# Reading an antibody interface with a zinc-ribbon protein

A tyrosine on one of the target's helices meets both chains of the starting antibody, with aromatic side chains gathered around it. The target is a zinc-ribbon domain containing protein from Gammaproteobacteria, possibly just one domain of it, and the binder is an antibody Fv. Every structure and binding effect here is computed, not measured.

Target sequence: MNKVPLNRNEYSQESKRSVGHEFLAAYYEDIKYVCIKCDSEAVFLAQDQKQAYEVRKEYMWIERNLCYICWKQMRAIKAELYRVEREYCENKPKALSNKEFLTQWLGMLDLYPKFGKKANFARIDFVKKHLANNVR

Starting design: VH: QITLKESGPTLVKPTQTLTLTCTFSGFSRSDPVHEDSWIRQPPGKALEWLASILPFNVKSYNPSLKSRLTVTKDTSKNQVVLTMTNMDPVDTATYYCARFGPNSMIYWGQGTLVTVSS VL: DIQMTQSPSSLSTSVGDRVTITCRASQDIYSYLAWYQQKPGKAPKLLIYDAISLQSGVASRFSGSGSGTDFTFTISSLQPEDVATYFCQQHSLDSWTFGQGTKLEIK

Predicted complex (target, then binder):
Amino acid sequence: MNKVPLNRNEYSQESKRSVGHEFLAAYYEDIKYVCIKCDSEAVFLAQDQKQAYEVRKEYMWIERNLCYICWKQMRAIKAELYRVEREYCENKPKALSNKEFLTQWLGMLDLYPKFGKKANFARIDFVKKHLANNVR
Amino acid sequence: QITLKESGPTLVKPTQTLTLTCTFSGFSRSDPVHEDSWIRQPPGKALEWLASILPFNVKSYNPSLKSRLTVTKDTSKNQVVLTMTNMDPVDTATYYCARFGPNSMIYWGQGTLVTVSS
Amino acid sequence: DIQMTQSPSSLSTSVGDRVTITCRASQDIYSYLAWYQQKPGKAPKLLIYDAISLQSGVASRFSGSGSGTDFTFTISSLQPEDVATYFCQQHSLDSWTFGQGTKLEIK
């Protein structure tokens, strides 16, 4: 039985104001869920819940929907999208004439929403347009 | 069965470039989510992480060795390749590849001893 | 860069004794820590994953605890076959970092 004592006095202010805060159980228990990206089973361990809500002050009603490795991938793609955006802004003509750069950019823009994130349709259409301009 | 196999030269001369290949087999036909890493262990010493690679060629390197390391991935061959330049006798070690995947699964290769000497 | 500080570096104790090994991370690594056993000439053998979870086929005398920065590995009752080097490994963020290892011997 994996139960960890709960101390709701340590919660973030946002969590304390939430509906249901006053009715919390005395313990955390493991939460099983399925990753929305890869469909693997995952567990939010009771001790990790305590660390998250009481030490890191995370909002308690945000649902976990990615397993750890998919979460790592999502973060890596997010960071790479930021880097690619900066590279484009630093030298737009060079970026827009580089077919390999645009192809990789589009691949990441198409993949990112599969982690449950909003698609950037404006940037997707933009990159597609410039890829078409590079076709012989 | 899931296997990781390190391959490459077992003897390298100082200043030469080492190229090691890790071949993955036995993994599911679905595109698995994973992180692939290279680790070495000098005889009688601690494990030292060298490099990792994630999808879309997102790479990270041990900062003390970064200028000497390159990691690449060939998805068509299910291979990850490590290149380490300017080898020195102190680089003599067993070199391992490893894969971290879903459900916190970590797989290790058996390792390959690389000796650097004249 | 995440530093892993493991202690003690060596430990000599008797069969049946409780063994405790600690690792401290230089920053929060959540529960993304593994414990390994390594015998001479062999690849590392995974014992504990996600800080506390026992790998399949591993004896129940091995356990792990902790989250965040402070982690503990325990052998509840040392057996002769447990003579080995033990080390922790973090795999949070974009890097892997290993503890320096604890060489475990029997008196």

Numbering runs sequentially along each chain and follows no antibody scheme. Binder residues are marked heavy or light, and all others belong to the target.

The tyrosine is Y68, flanked by heavy F100, light Y32 and light H91. Nearby, heavy E35 forms a salt bridge with K72, while light D28 forms another with R56. Each trial makes swaps in the reference, meaning the best design so far, and is judged against it.

## Heavy CDR-H1 and CDR-H2

Does heavy V33Y, in CDR-H1, compromise recognition of the target?

Result: Yes, predicted recognition is compromised, and the starting design stays the reference. The valine rests against I69, C70 and Q73. The variant cannot be placed reliably, so its contacts are unknown, though a tyrosine ring may be too bulky here.

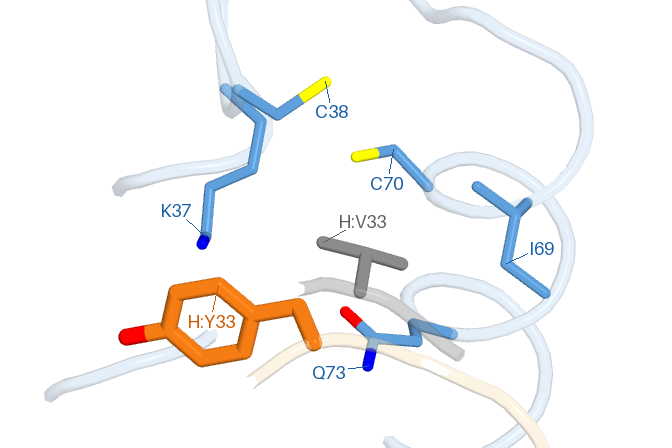
Heavy V33Y is laid onto the earlier pose near I69, C70 and Q73, with the old side chain gray, the new one orange and target residues blue. Only one of the repeated predictions is pictured each time, with dashes for its possible hydrogen bonds; the description keeps to bonds found in a majority of the models.

Is binding lower or higher after heavy V58I, in CDR-H2?

Result: Much higher, by prediction, and this variant becomes the reference. Valine only grazes A76, whereas isoleucine sits against A76, I77 and E80. Its extra carbon probably closes a gap and buries more of this helical surface.

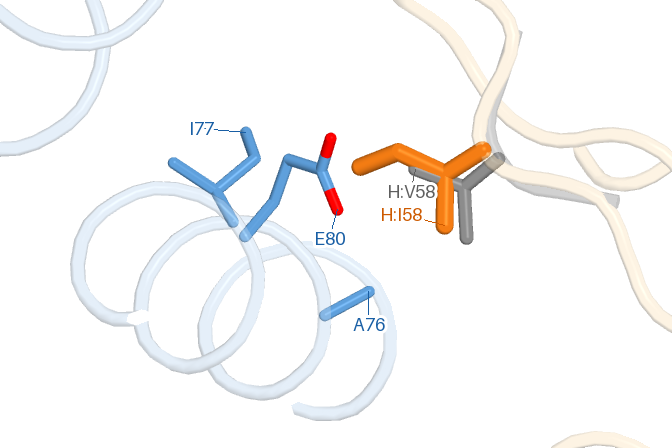
Heavy V58I is shown with target A76, I77 and E80.

True or false: heavy P55V, in the same loop, would cost some binding.

Result: False; it gains predicted binding and is carried forward. Proline contacts Q73, while valine also reaches I77 and L111. Elsewhere, heavy P102 meets C38, and light D28 gains hydrogen bonds to Q51 and R56. The benefit may combine better hydrophobic coverage with a small shift in pose.

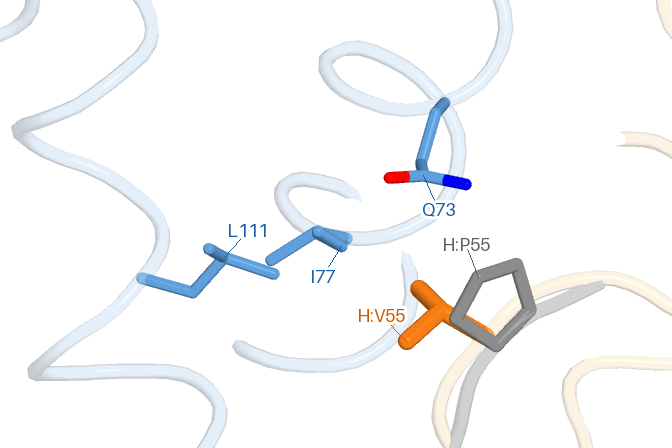
Heavy P55V is shown with target Q73, I77 and L111.

## The loops around Y68, I69 and R56

How would heavy G101S + light S92K, in CDR-H3 and CDR-L3, change engagement with the target?

Result: The pair weakens modelled engagement and is dropped. Before and after, heavy position 101 only brushes I69, and light position 92 only brushes Y68. Light D28 loses its contact with Q51 and its backbone hydrogen bond to R56. The harm may be indirect, but these contacts identify neither its cause nor the swap responsible.

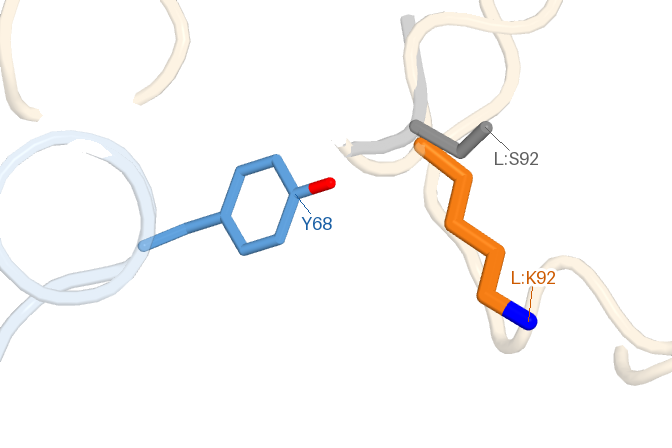
Light S92K is shown with target Y68.

What outcome would you predict for complex formation after heavy V33I + light Y30F, in CDR-H1 and CDR-L1?

Result: Complex formation is predicted to be about the same, so the reference stands. Isoleucine keeps the valine's contacts and adds K37. Phenylalanine still lies against D48, Q51, A52 and R56 but, lacking a hydroxyl, loses the hydrogen bonds to R56 and E58. Heavy P102 also leaves C38. These changes may cancel, or each may matter little.

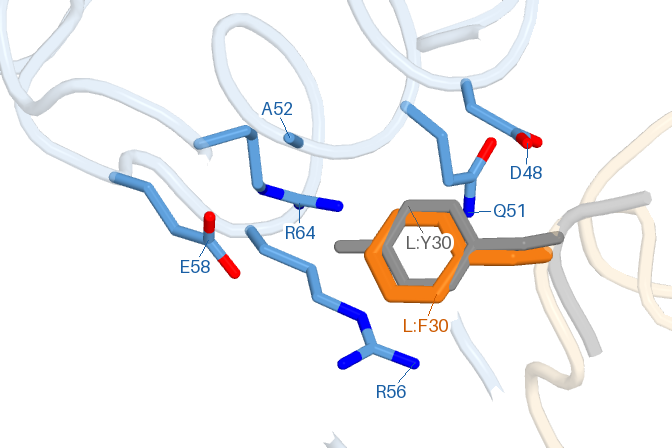
Light Y30F is shown with target D48, Q51, A52, R56 and E58.

Does heavy L54F + light Y32R, in CDR-H2 and CDR-L1, represent an improvement in binding?

Result: Yes, a predicted improvement, and both swaps join the reference. Leucine hardly reaches the target, whereas phenylalanine settles against K72, Q73 and A76. Arginine takes over the tyrosine's contact with Y68, and heavy V55 loses I77. A broad ring covering the helix is a plausible explanation, but neither swap is tested alone.

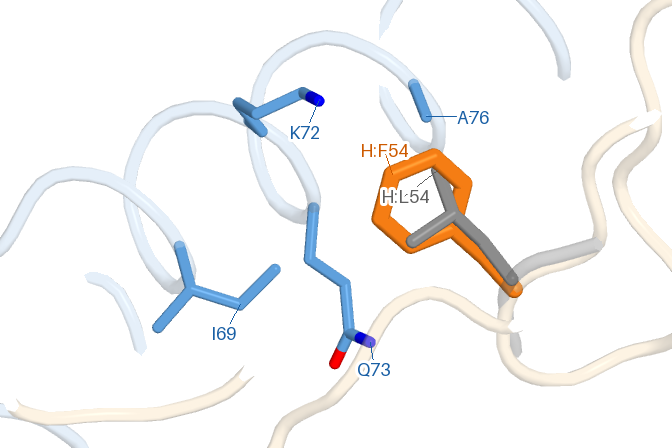
Heavy L54F is shown with target I69, K72, Q73 and A76.

Does light Y30R, in CDR-L1, compromise recognition?

Result: No, computed recognition is essentially unaffected, and the reference is kept. Of the tyrosine's contacts, arginine retains only the packing against R56, which brings like charges together. Light D28 again loses Q51 and its backbone hydrogen bond to R56. The contacts do not explain this tolerance, and they caution against blaming light D28 for the earlier setback.

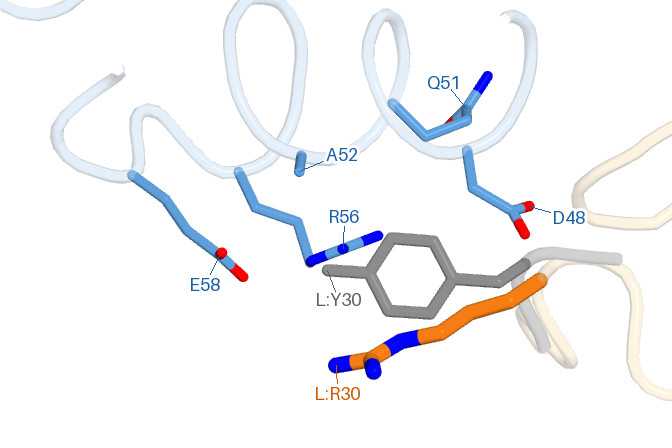
Light Y30R is shown with target D48, Q51, A52, R56 and E58.

## The heavy loops near L111, Q73 and I69

Is binding lower or higher after heavy F56L, in CDR-H2?

Result: Neither; predicted binding is essentially the same, and the swap is not adopted. Leucine reproduces the packing against G107, M108 and L111 and keeps the backbone hydrogen bond to Q104. This patch apparently does not require an aromatic ring.

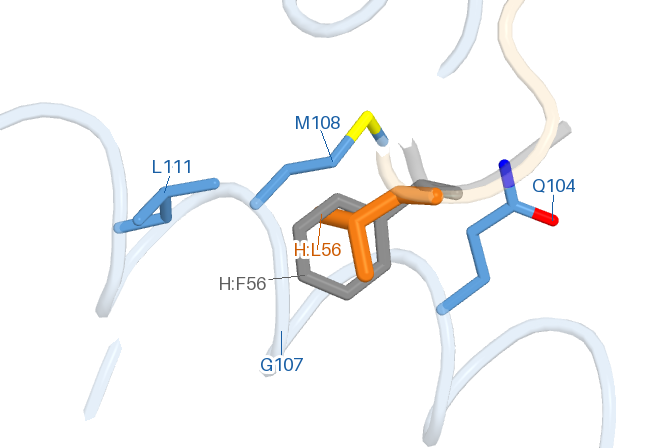
Heavy F56L is shown with target Q104, G107, M108 and L111.

True or false: heavy G101V, in CDR-H3, would cost some binding.

Result: False; binding is retained in the model, and the reference stays. Like glycine, valine only skims I69, so its added bulk seems to find little to cover. Elsewhere, light L93 gains A76, while light R32 comes near the similarly charged R64.

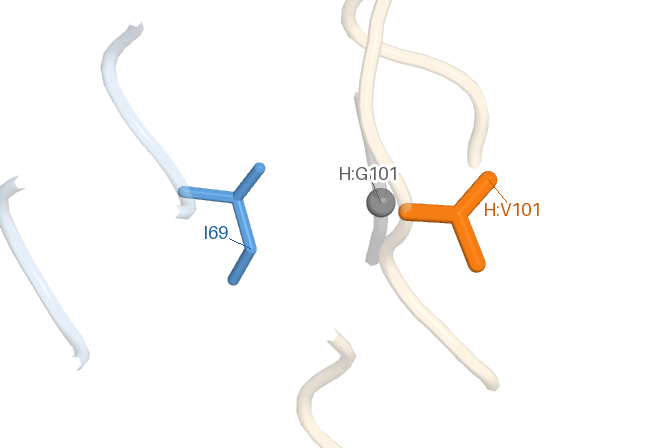
Heavy G101V is shown with target I69.

How would heavy F56N, in CDR-H2, change engagement?

Result: It leaves predicted engagement about the same and is not kept. Asparagine gives up Q104, G107 and M108, stays against L111, and both contacts and hydrogen-bonds to Q73. Its neighbours adjust, with heavy V33 and heavy V55 leaving Q73. New polar bonds may compensate for lost hydrophobic burial.

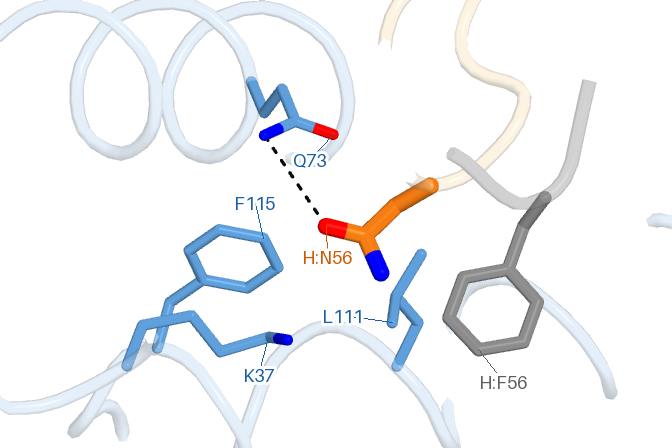
Heavy F56N is shown near target K37, Q73, L111 and F115, with the old binder laid onto the new pose.

What would you predict for complex formation after heavy F54W + heavy P102L, in CDR-H2 and CDR-H3?

Result: Complex formation is expected to be unaffected, and the reference holds. Tryptophan keeps K72, Q73 and A76 and adds I69. Leucine loosens the proline's contacts with C38 and I69, and heavy V55 loses Q73. There appears to be room for the larger ring, although a gain there could be masked by the losses.

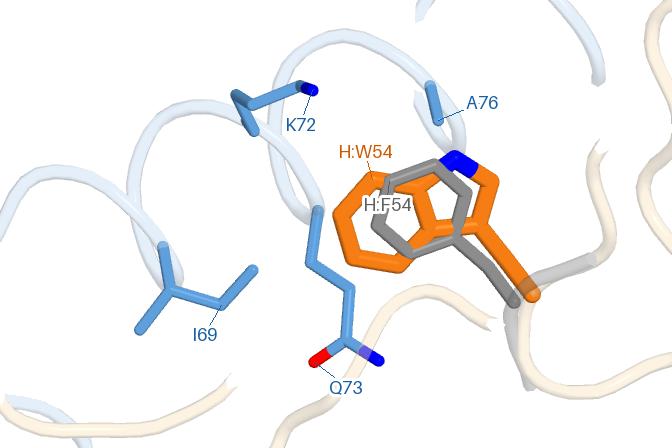
Heavy F54W is shown with target I69, K72, Q73 and A76.

Does heavy V33W + heavy N103Y, in CDR-H1 and CDR-H3, represent an improvement?

Result: No, it is a large predicted regression, and both swaps are discarded. Tryptophan abandons the valine's place against I69 and C70, contacting K37, Q73 and L111 instead. Tyrosine lies against S40 and E41, which asparagine scarcely reaches. Meanwhile, heavy F54 loses A76, heavy V55 trades Q73 for I77, and heavy P102 loses C38. Together with heavy V33Y, this suggests that large rings fit poorly at heavy position 33, though heavy N103Y may share the blame.

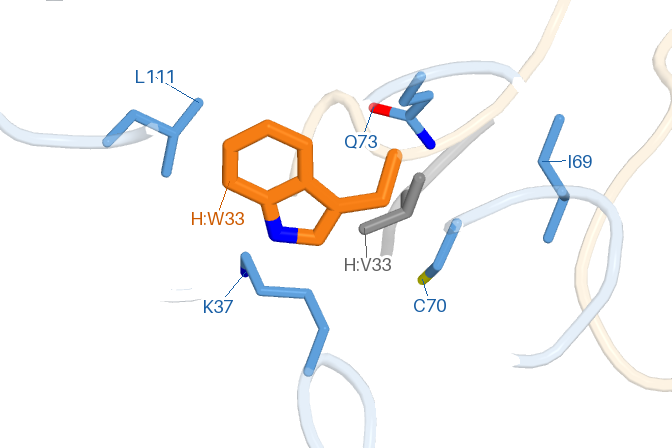
Heavy V33W is shown with target K37, I69, C70, Q73 and L111.

## The flanks at L45 and M108

Does heavy F56L + light I52N, in CDR-H2 and CDR-L2, compromise recognition?

Result: No, predicted recognition is about the same, and the reference is unchanged. Leucine again preserves the phenylalanine's contacts. Asparagine largely withdraws from L45 and Q47, while light S31 gains a hydrogen bond to Q47 and heavy V55 a backbone one to Q73. The isoleucine's packing seems either modest in value or replaceable.

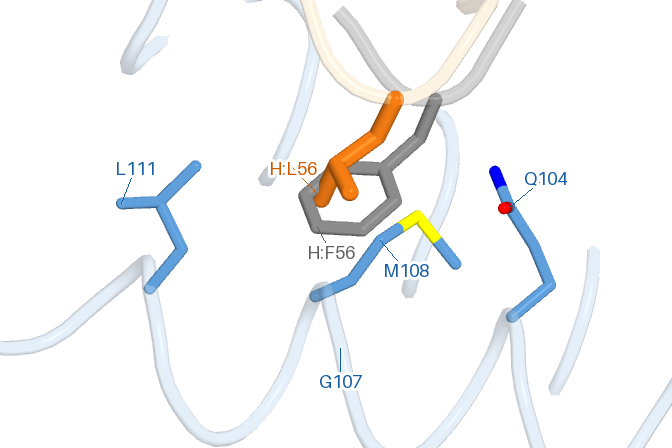
Heavy F56L is shown beside target Q104, G107, M108 and L111.

## CDR-H3 and CDR-L3 at K72

Is binding lower or higher after heavy F100D + light L93Q?

Result: Lower, by prediction, so the pair is dropped. Phenylalanine lies against Y68, I69 and K72, whereas aspartate only grazes I69. Glutamine replaces the leucine's packing against K72 and R75 with a backbone hydrogen bond to K72. Both swaps remove nonpolar surface, and a short, charged aspartate is probably a poor partner for Y68 and I69.

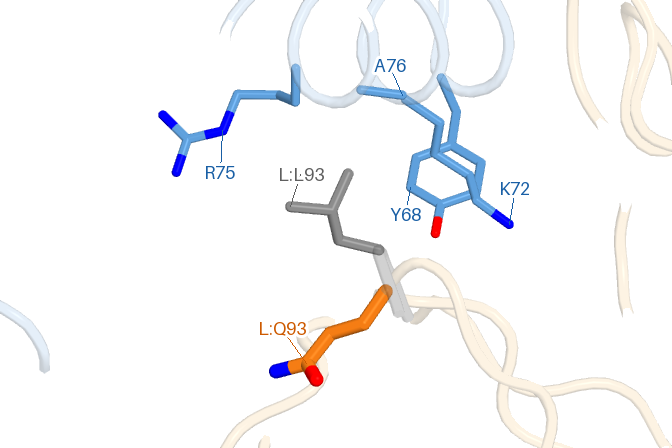
Light L93Q is shown with target Y68, K72, R75 and A76.

True or false: light L93D alone would cost some binding.

Result: False; computed binding is retained, with no change of reference. Like glutamine, aspartate exchanges the leucine's packing for a backbone hydrogen bond to K72. Among other adjustments, light S92 gains a backbone hydrogen bond to Y68 and heavy F100 loses K72. This tolerance points to heavy F100D as the likelier cause of the previous loss, without proving it.

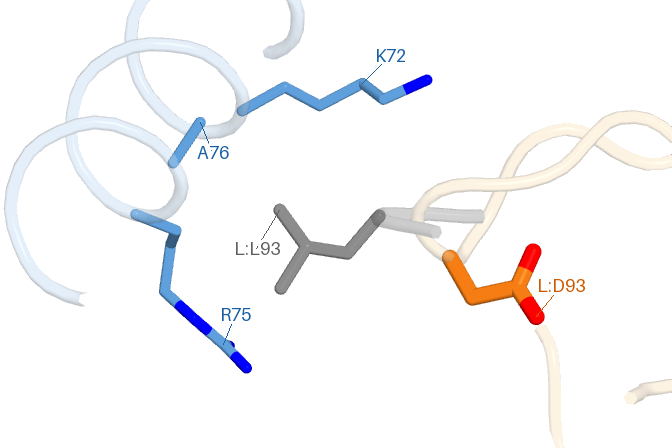
Light L93D is shown with target K72, R75 and A76.

## The whole interface

The best design carries heavy L54F + heavy P55V + heavy V58I + light Y32R. It is predicted to bind far better than the start, and its interface is modelled with confidence.

Final design: VH: QITLKESGPTLVKPTQTLTLTCTFSGFSRSDPVHEDSWIRQPPGKALEWLASIFVFNIKSYNPSLKSRLTVTKDTSKNQVVLTMTNMDPVDTATYYCARFGPNSMIYWGQGTLVTVSS VL: DIQMTQSPSSLSTSVGDRVTITCRASQDIYSRLAWYQQKPGKAPKLLIYDAISLQSGVASRFSGSGSGTDFTFTISSLQPEDVATYFCQQHSLDSWTFGQGTKLEIK

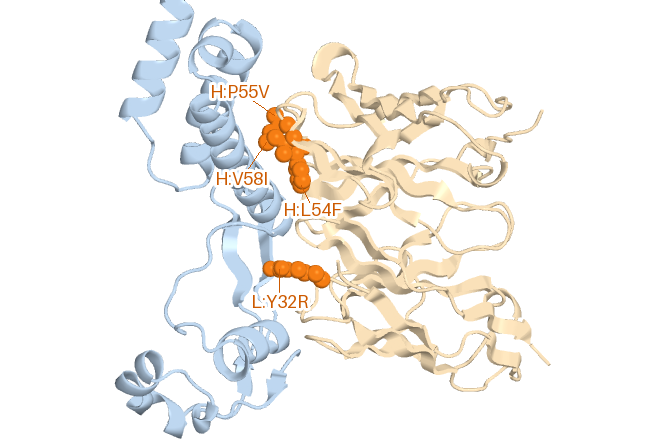
The final complex shows the target in pale blue, the binder in pale orange and the side chains that differ from the start as orange spheres.

The predictions favor fuller hydrophobic coverage of the target helix from K72 to E80 by CDR-H2. Isoleucine at heavy 58 has the strongest support, followed by valine at heavy 55. Phenylalanine at heavy 54 is favored in combination with arginine at light 32.

They also favor keeping a compact, branched side chain at heavy 33 against I69 and C70, and probably a large hydrophobic one at heavy 100 against Y68 and I69. The salt bridges from heavy E35 and light D28 persist, as does light H91 against Y68, but no swap tests them.

Heavy 56 and light 30, 52 and 93 accept quite different side chains with little predicted change. The swaps to avoid appear to be large rings at heavy 33, aspartate at heavy 100, and the pair heavy G101S + light S92K.